Q: The target is a GIY-YIG domain-containing protein from Bacteria candidate phyla: MPFVYILKSLKDGRYYIGSTINIQQRLKSHQDGYNHSTKRMGRLELVLYQEYDTIQKARKIEIKLKRLKRHDYIDKIVKDGHINIRP

The starting nanobody, numbered sequentially, is: QVQLQESGGGLVQAGGSLTLSCAVSGLTSSINVMGWFRQAPGKEREFVAAIFLLIDIKYYTDSVKGRFTISRDNAKNTVFLQMNSLKPEDTAVYYCAASRSNLVRGRDNPNAYDYWGQGTQVTVSS

The two are predicted to dock like this:
């Protein structure tokens, strides 16, 4: 089942944005420190997840979110509890 | 149009165990999060545990970690709270709650839940 997800570092408040077809396995990888992208971020909190019909759609959303390059834009999306950006 | 019915409450000695059940009926496919809350006399409802059904991830308040387990059956019509090593401080009315929203950060806020059961009393004696 495809998802976009956002993690927040408890250490410094940085966001990580990802997409996956296996969210449980992916979140465990982040929490166990085996993910190269997040292993230096310390403890991580899942702050948002959203299902998509296909991994291709989820990947497009992930890319769009990463292109925002603004912590405050991600803050608002997380506060809203959902992603309204179209793939 | 979701109904929740708790059962399994009662009187138990400290150190004992109890299993609460929450039967879920109606339009259950719209539910993303199931939670357990509790309310002691004169206090506000406090978060106990939640299960996020789509991602099968569980959260617990700190005071129950390692003692309580939230789970569900395969038909997803019933959610359970297994309570072990019970303490007098666990005495409360326990409520089952459900939300149509993904409540990752709002999971401990009672106001974010759309549906509530009637509650079941748990009394833990010394």
């Amino acid at each position: 089942m495809p998802f976009v997800y956002i993690l927040k570092s408890l250490k410094d408040g940085r966001y990580y944005i990802g997409s996956t077809i296996n969210i449980q396995q992916r979140l465990k990888s982040h929490q166990d420190g085996y993910n190269h992208s997040t292993k230096r971020m310390g403890r991580l909190e899942l702050v948002l997840y959203q299902e998509y019909d296909t991994i291709q759609k989820a990947r497009k959303i992930e890319i769009k979110l990463k292109r925002l390059k603004r912590h405050d834009y991600i803050d608002k999306i997380v506060k809203d509890g959902h992603i309204n950006i179209r793939p | 149009q979701v109904q929740l019915q708790e059962s399994g409450g009662g009187l138990v000695q400290a150190g004992g165990s109890l299993t609460l059940s929450c039967a879920v009926s109606g339009l259950t496919s719209s539910i993303n999060v199931m939670g357990w809350f509790r309310q002691a006399p004169g206090k506000e409802r406090e978060f106990v545990a939640a299960i996020f059904l789509l991602i099968d991830i569980k959260y617990y308040t700190d005071s129950v970690k390692g003692r309580f387990t939230i789970s569900r059956d395969n038909a997803k019509n019933t959610v359970f709270l297994q309570m072990n090593s019970l303490k007098p401080e666990d005495t409360a009315v326990y409520y089952c709650a459900a939300s149509r929203s993904n409540l990752v950060r709002g999971r401990d806020n009672p106001n974010a839940y759309d549906y509530w059961g009637q509650g079941t009393q748990v009394t833990v004696s010394s």

A: All structures and binding outcomes here are predictions, with no experiment behind them.

Q: With F to W at position 52, I to Q at 55 and R to W at 105, does the binder attach better?

A: No, far less well, by prediction. In the starting template, F52 rests on target Y49, I55 on target F3, I23 and Y49, and R105 on target V47 and V78. The variant has no reliable pose; added bulk or polarity may disrupt this packing.

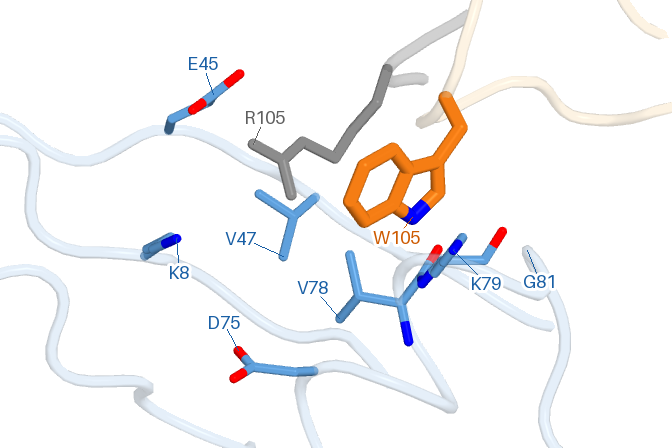
R to W at 105, overlaid on the earlier pose near target K8, V47 and V78 (old side chain gray, new orange, target blue). In every panel, a dashed line is a polar contact in that particular model; a bond that most other predictions lack is treated as absent in the text.

Q: What do L to K at position 54 and R to A at 105 do?

A: Predicted binding is about unchanged, so neither stays. K54 only grazes the target, as L54 did. A105 gives up packing but removes a positive charge near target K8, effects that may cancel.

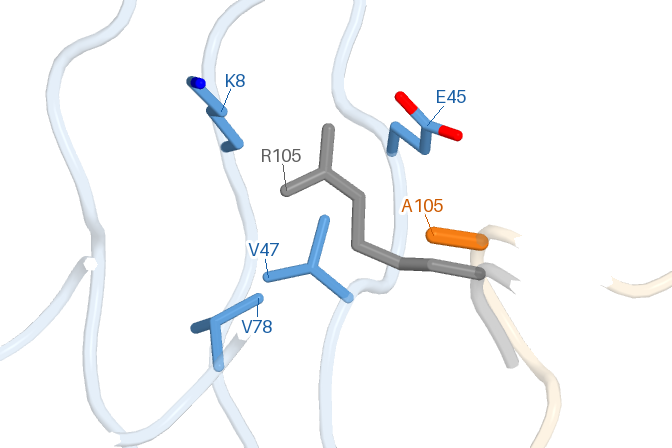
R to A at 105, with target K8, V47 and V78.

Q: True or false: D to N at position 56, G to S at 106 and D to K at 114 together outperform the template.

A: True, by prediction, and this becomes the template. Position 56 still just brushes target Q24, and the others make no lasting contact, leaving the gain unexplained.

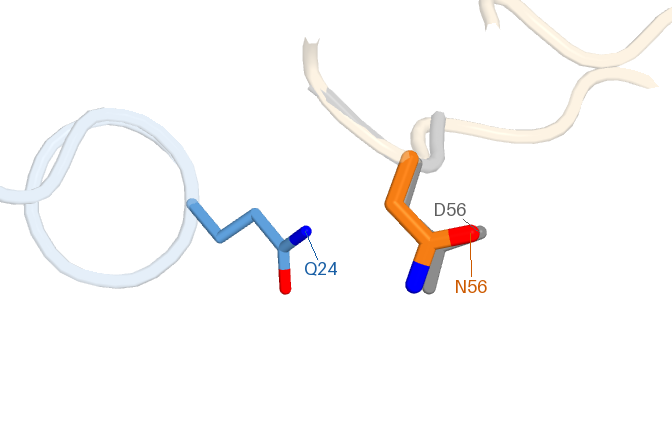
D to N at 56, with target Q24.

Q: Do L to I at position 53, L to K at 54 and K to T at 58 strengthen, weaken or preserve binding?

A: They preserve it, by this estimate, and the template stands. Position 54 trades packing on target M1, F3 and E51 for a salt bridge to E51, perhaps an even exchange. Positions 53 and 58 have no stable contact.

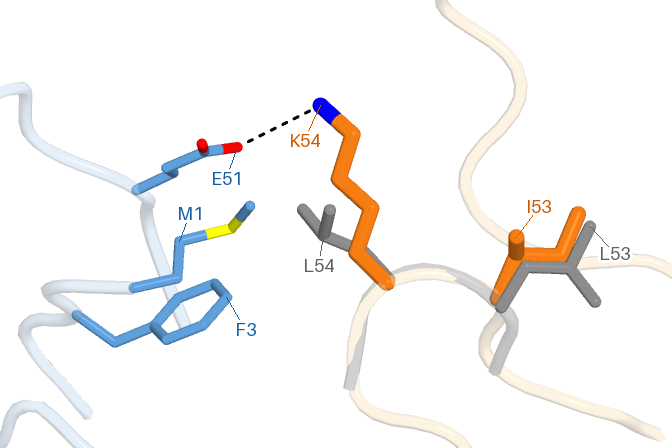
L to K at 54 and L to I at 53, with target M1, F3 and E51.

Q: Does the binder retain less affinity with N to D at position 32, F to M at 52 and V to A at 104?

A: Yes, less is predicted. D32 gains a hydrogen bond to target Y49, and M52 and A104 still pack, but binder L54 leaves target M1. Losing an aromatic ring and shrinking valine may loosen the fit.

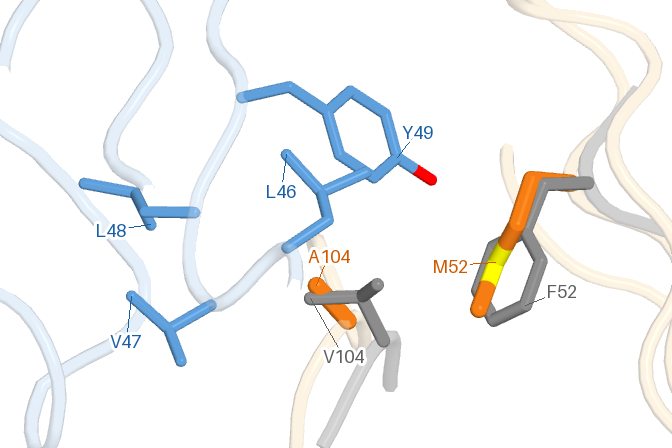
V to A at 104 and F to M at 52, with target L46, V47 and Y49.

Q: Does it attach better with L to G at position 54 and I to L at 55?

A: No, predicted attachment is much poorer, with no dependable pose. Glycine removes a side chain that lay on target M1, F3 and E51, while leucine branches differently from isoleucine and may fit its patch badly.

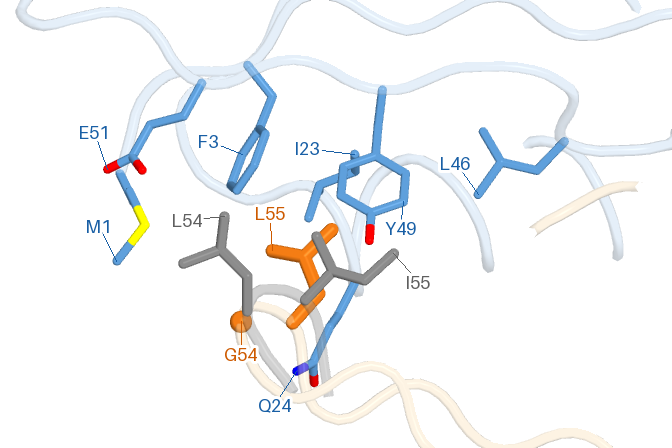
I to L at 55 and L to G at 54, overlaid on the earlier pose near target F3, I23 and Y49.

Q: What do F to I at position 52, L to F at 54 and I to L at 55 do?

A: They impair predicted binding. I52 still meets target Y49, but F54 takes over the contact with target F3 and the hydrogen bond to Q24, while L55 reaches target L27. This suggests CDR2 shifts into a poorer fit.

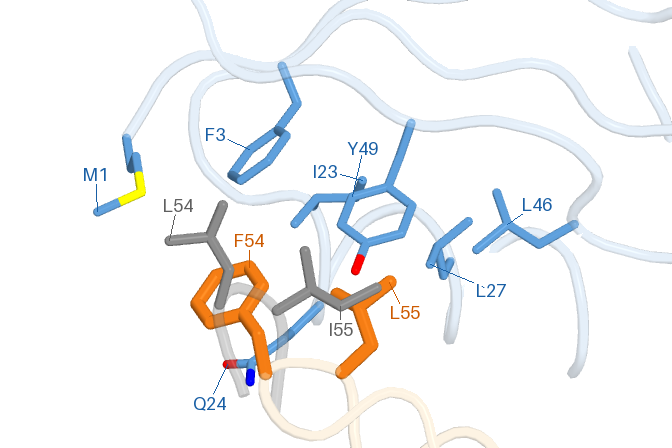
I to L at 55 and L to F at 54, with target F3, I23, Q24 and L27.

Q: True or false: I to V at position 55 with N to H at 102 outperforms the template.

A: False, it is predicted to fall far short, and its pose is uncertain. Valine offers less hydrophobic surface, and histidine may not reproduce binder N102's hydrogen bond to the backbone of target Y49.

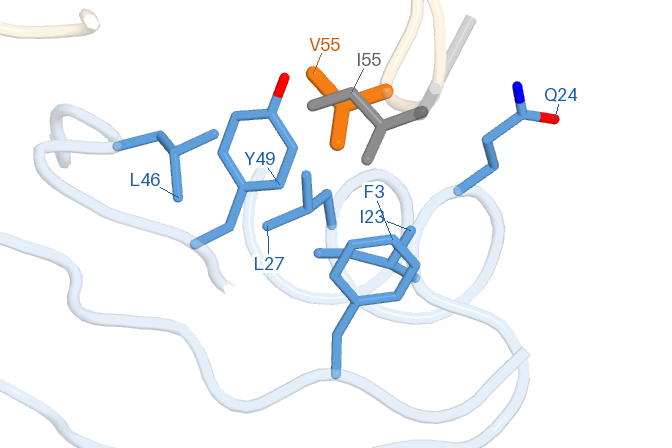
I to V at 55, with target F3, I23 and Y49.

Q: What is your estimate for L to K at position 54, I to Q at 55 and N to E at 56?

A: Much weaker predicted binding, without a trustworthy pose. K54 has been tolerated and N56 hardly touches the target, so suspicion falls on polar glutamine replacing I55's hydrophobic packing.

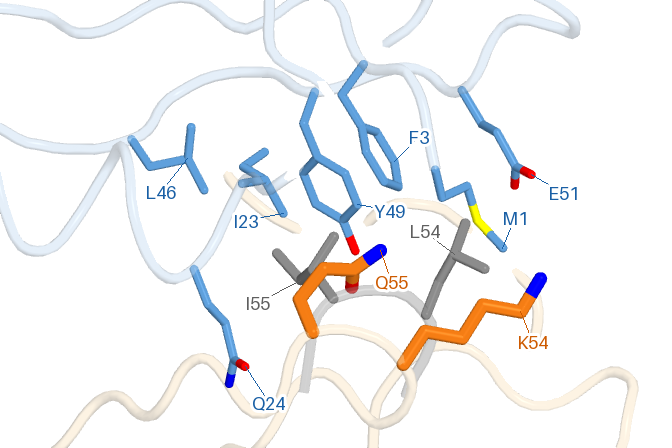
I to Q at 55 and L to K at 54, with target F3, I23, Y49 and E51.

Q: Is less affinity retained with F to L at position 52, N to D at 102 and R to W at 105?

A: Yes, far less is expected, and no clear pose emerges. Leucine removes the ring against target Y49, aspartate lacks asparagine's hydrogen-bond donor, and tryptophan cannot form the salt bridge to target E45 that R105 makes in this template. Any could contribute.

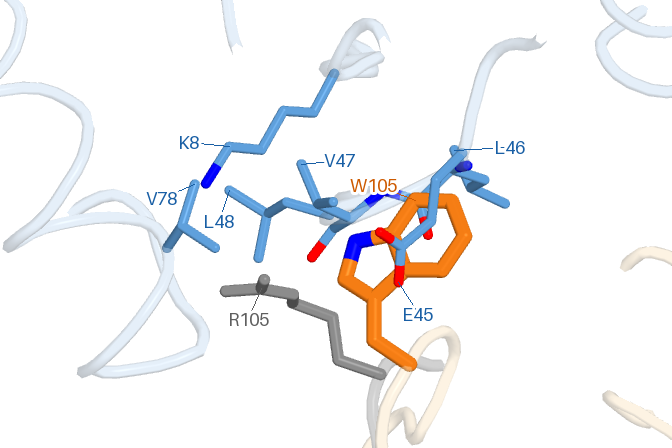
R to W at 105, overlaid on the earlier pose near target E45, V47 and V78.

Q: Does it attach better with L to K at position 54 and A to L at 112?

A: Yes, it is predicted to, and both swaps join the template. K54 again exchanges packing for a salt bridge to target E51. In CDR3, N102 adds a hydrogen bond to target Y49, L103 meets target V78, and V104 pairs backbones with target V47. L112 makes no steady contact, but earlier K54 variants show no gain, so it may help indirectly.

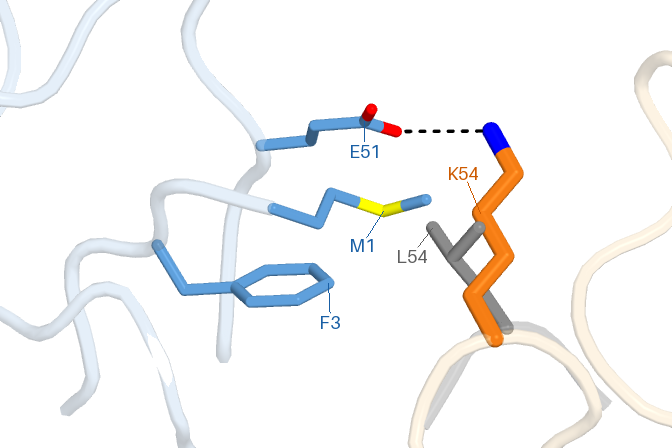
L to K at 54, with target M1, F3 and E51.

Q: What do I to A at position 55, N to D at 102 and V to K at 104 do?

A: They severely impair predicted binding, leaving no credible pose. Alanine probably leaves a gap, and the others put charges where the binder lay against target L46, V47 and Y49.

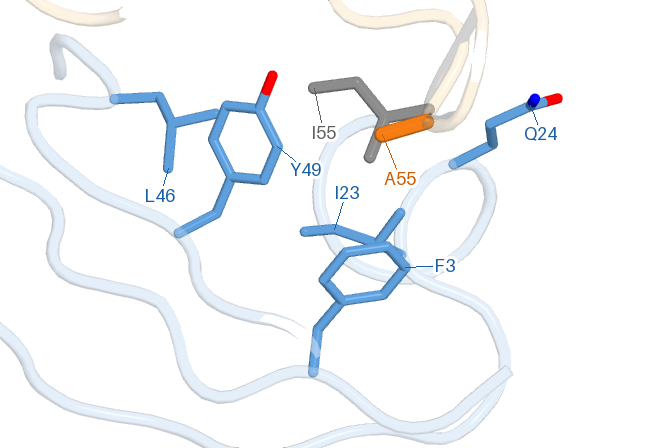
I to A at 55, with target F3, I23 and Y49.

Q: True or false: R to S at position 100 with R to A at 105 outperforms the template.

A: True in the model, so both carry forward. A105 keeps the backbone hydrogen bond and packing with target V47 while shedding the charge near target K8. Position 100 has no stable contact either way. Reduced repulsion may help, though A105 comes with a tie in round 2 and cannot take sole credit.

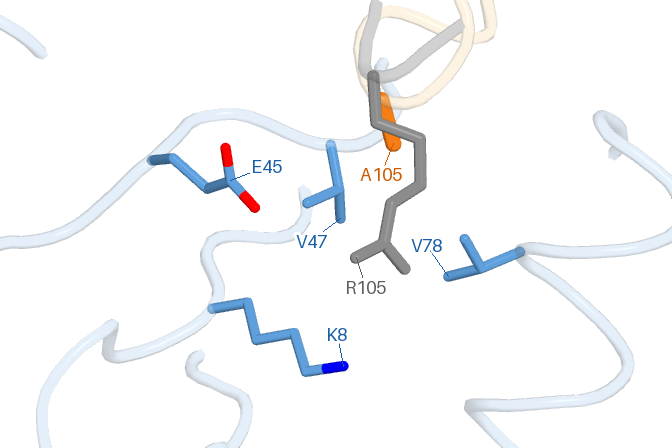
R to A at 105, with target K8 and V47.

Q: Do I to V at position 31, N to S at 32 and V to A at 33 strengthen, weaken or preserve binding?

A: They strengthen it, by this estimate, and enter the template. Of these smaller CDR1 residues, only S32 grazes target Y49, as N32 did, so contacts offer no explanation.

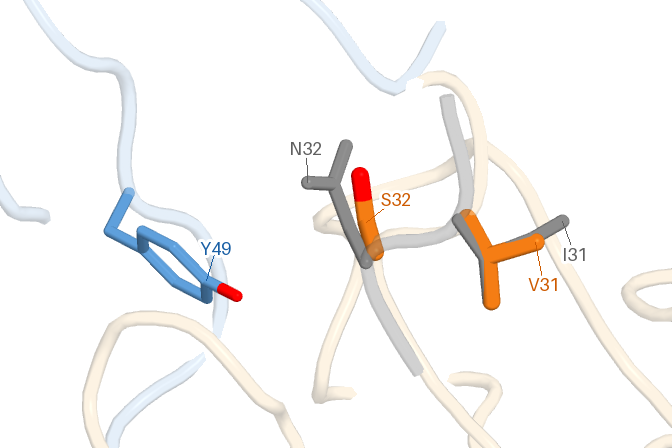
N to S at 32 and I to V at 31, with target Y49.

Q: Is less affinity retained with S to F at position 32 and V to I at 104?

A: Yes, much less, by prediction. F32 scarcely meets target Y49. I104 keeps its packing partners but loses the backbone bond to target V47, while binder L103 leaves target L48 and V78. Extra bulk may displace CDR3.

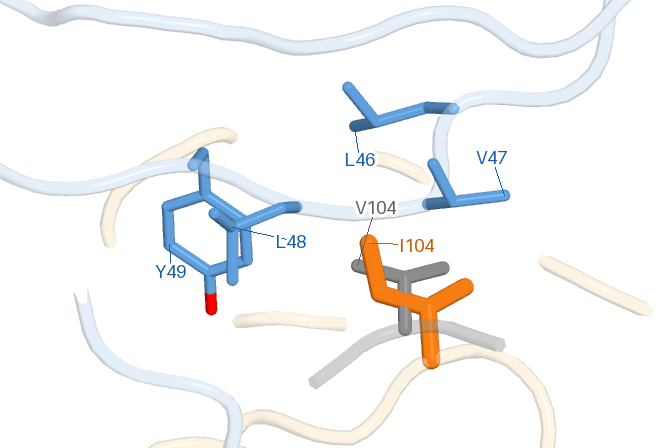
V to I at 104, with target L46, V47 and Y49.

Q: Does it attach better with I to D at position 55 and S to A at 101?

A: No, far less well in the model, with no settled pose. Binder S101 only skims target G81, so the likelier cause is a charge on the hydrophobic patch I55 covered.

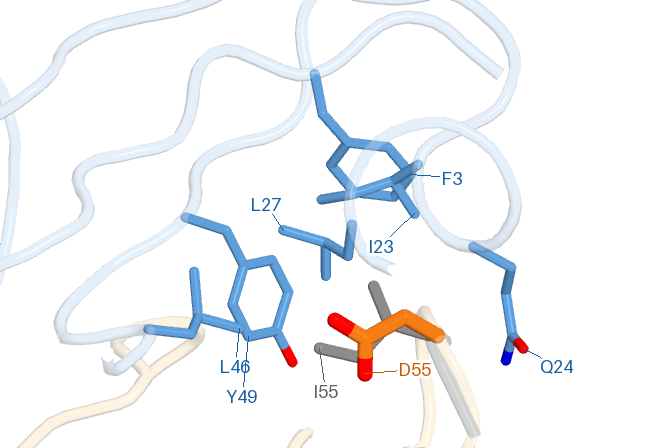
I to D at 55, overlaid on the earlier pose near target F3, I23 and Y49.

Q: What do S to D at position 32 and I to L at 55 do?

A: They sharply impair predicted binding. D32 gains a hydrogen bond to target Y49, but binder N102 loses one and F52 leaves that ring. L55 again misses target F3, suggesting that shape matters alongside hydrophobicity.

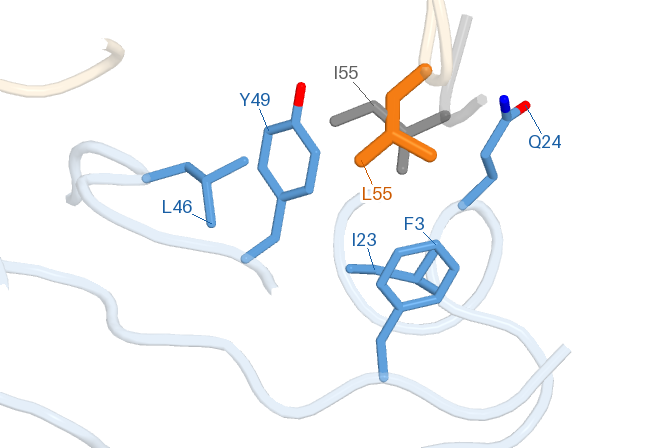
I to L at 55, with target F3, I23 and Y49.

Q: True or false: F to E at position 52, N to M at 102 and L to M at 103 together outperform the template.

A: False, they are predicted to do far worse. E52 hydrogen-bonds to target Y49, but M102 only packs where asparagine also bonded, and M103 loses leucine's contacts with target L48, V78 and G81. Backbone pairing with target V47 disappears, suggesting CDR3 slips.

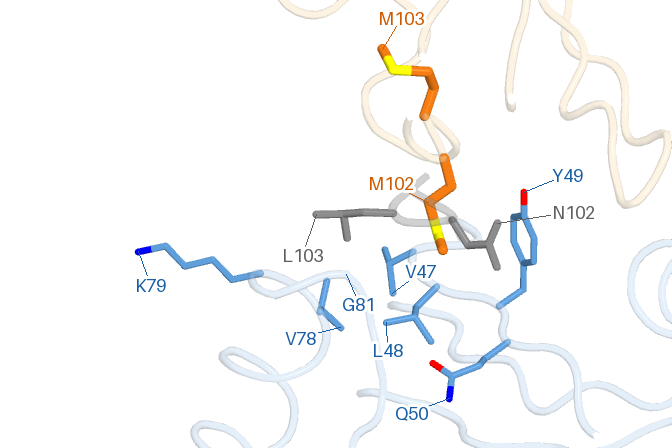
N to M at 102 and L to M at 103, with target L48, Y49 and V78.

Q: Which design is best overall?

A: The round 14 template, predicted to bind far better than the start, with a confidently modelled interface: QVQLQESGGGLVQAGGSLTLSCAVSGLTSSVSAMGWFRQAPGKEREFVAAIFLKINIKYYTDSVKGRFTISRDNAKNTVFLQMNSLKPEDTAVYYCAASSSNLVASRDNPNLYKYWGQGTQVTVSS

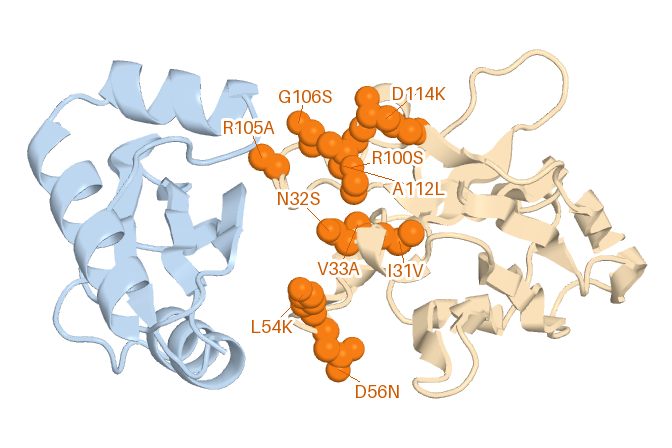
The final complex, target pale blue and binder pale orange, with changed side chains as orange spheres.

Q: What does this target want from a binder?

A: In CDR2, the predictions favor aromatic F52 on target Y49, positive K54 beside target E51, and hydrophobic I55 on target F3, I23 and Y49, with backbone hydrogen bonds from 55 and 56 to target Q24. In CDR3, they favor N102 hydrogen-bonding to target Y49, hydrophobic L103 on target L48 and V78, and compact V104 and A105 pairing backbones with target V47.

They disfavor replacing F52, I55, N102 or V104, even with similar residues, and putting tryptophan at 105 or aspartate or phenylalanine at 32. Every round combines swaps, so these single-position preferences remain inferences.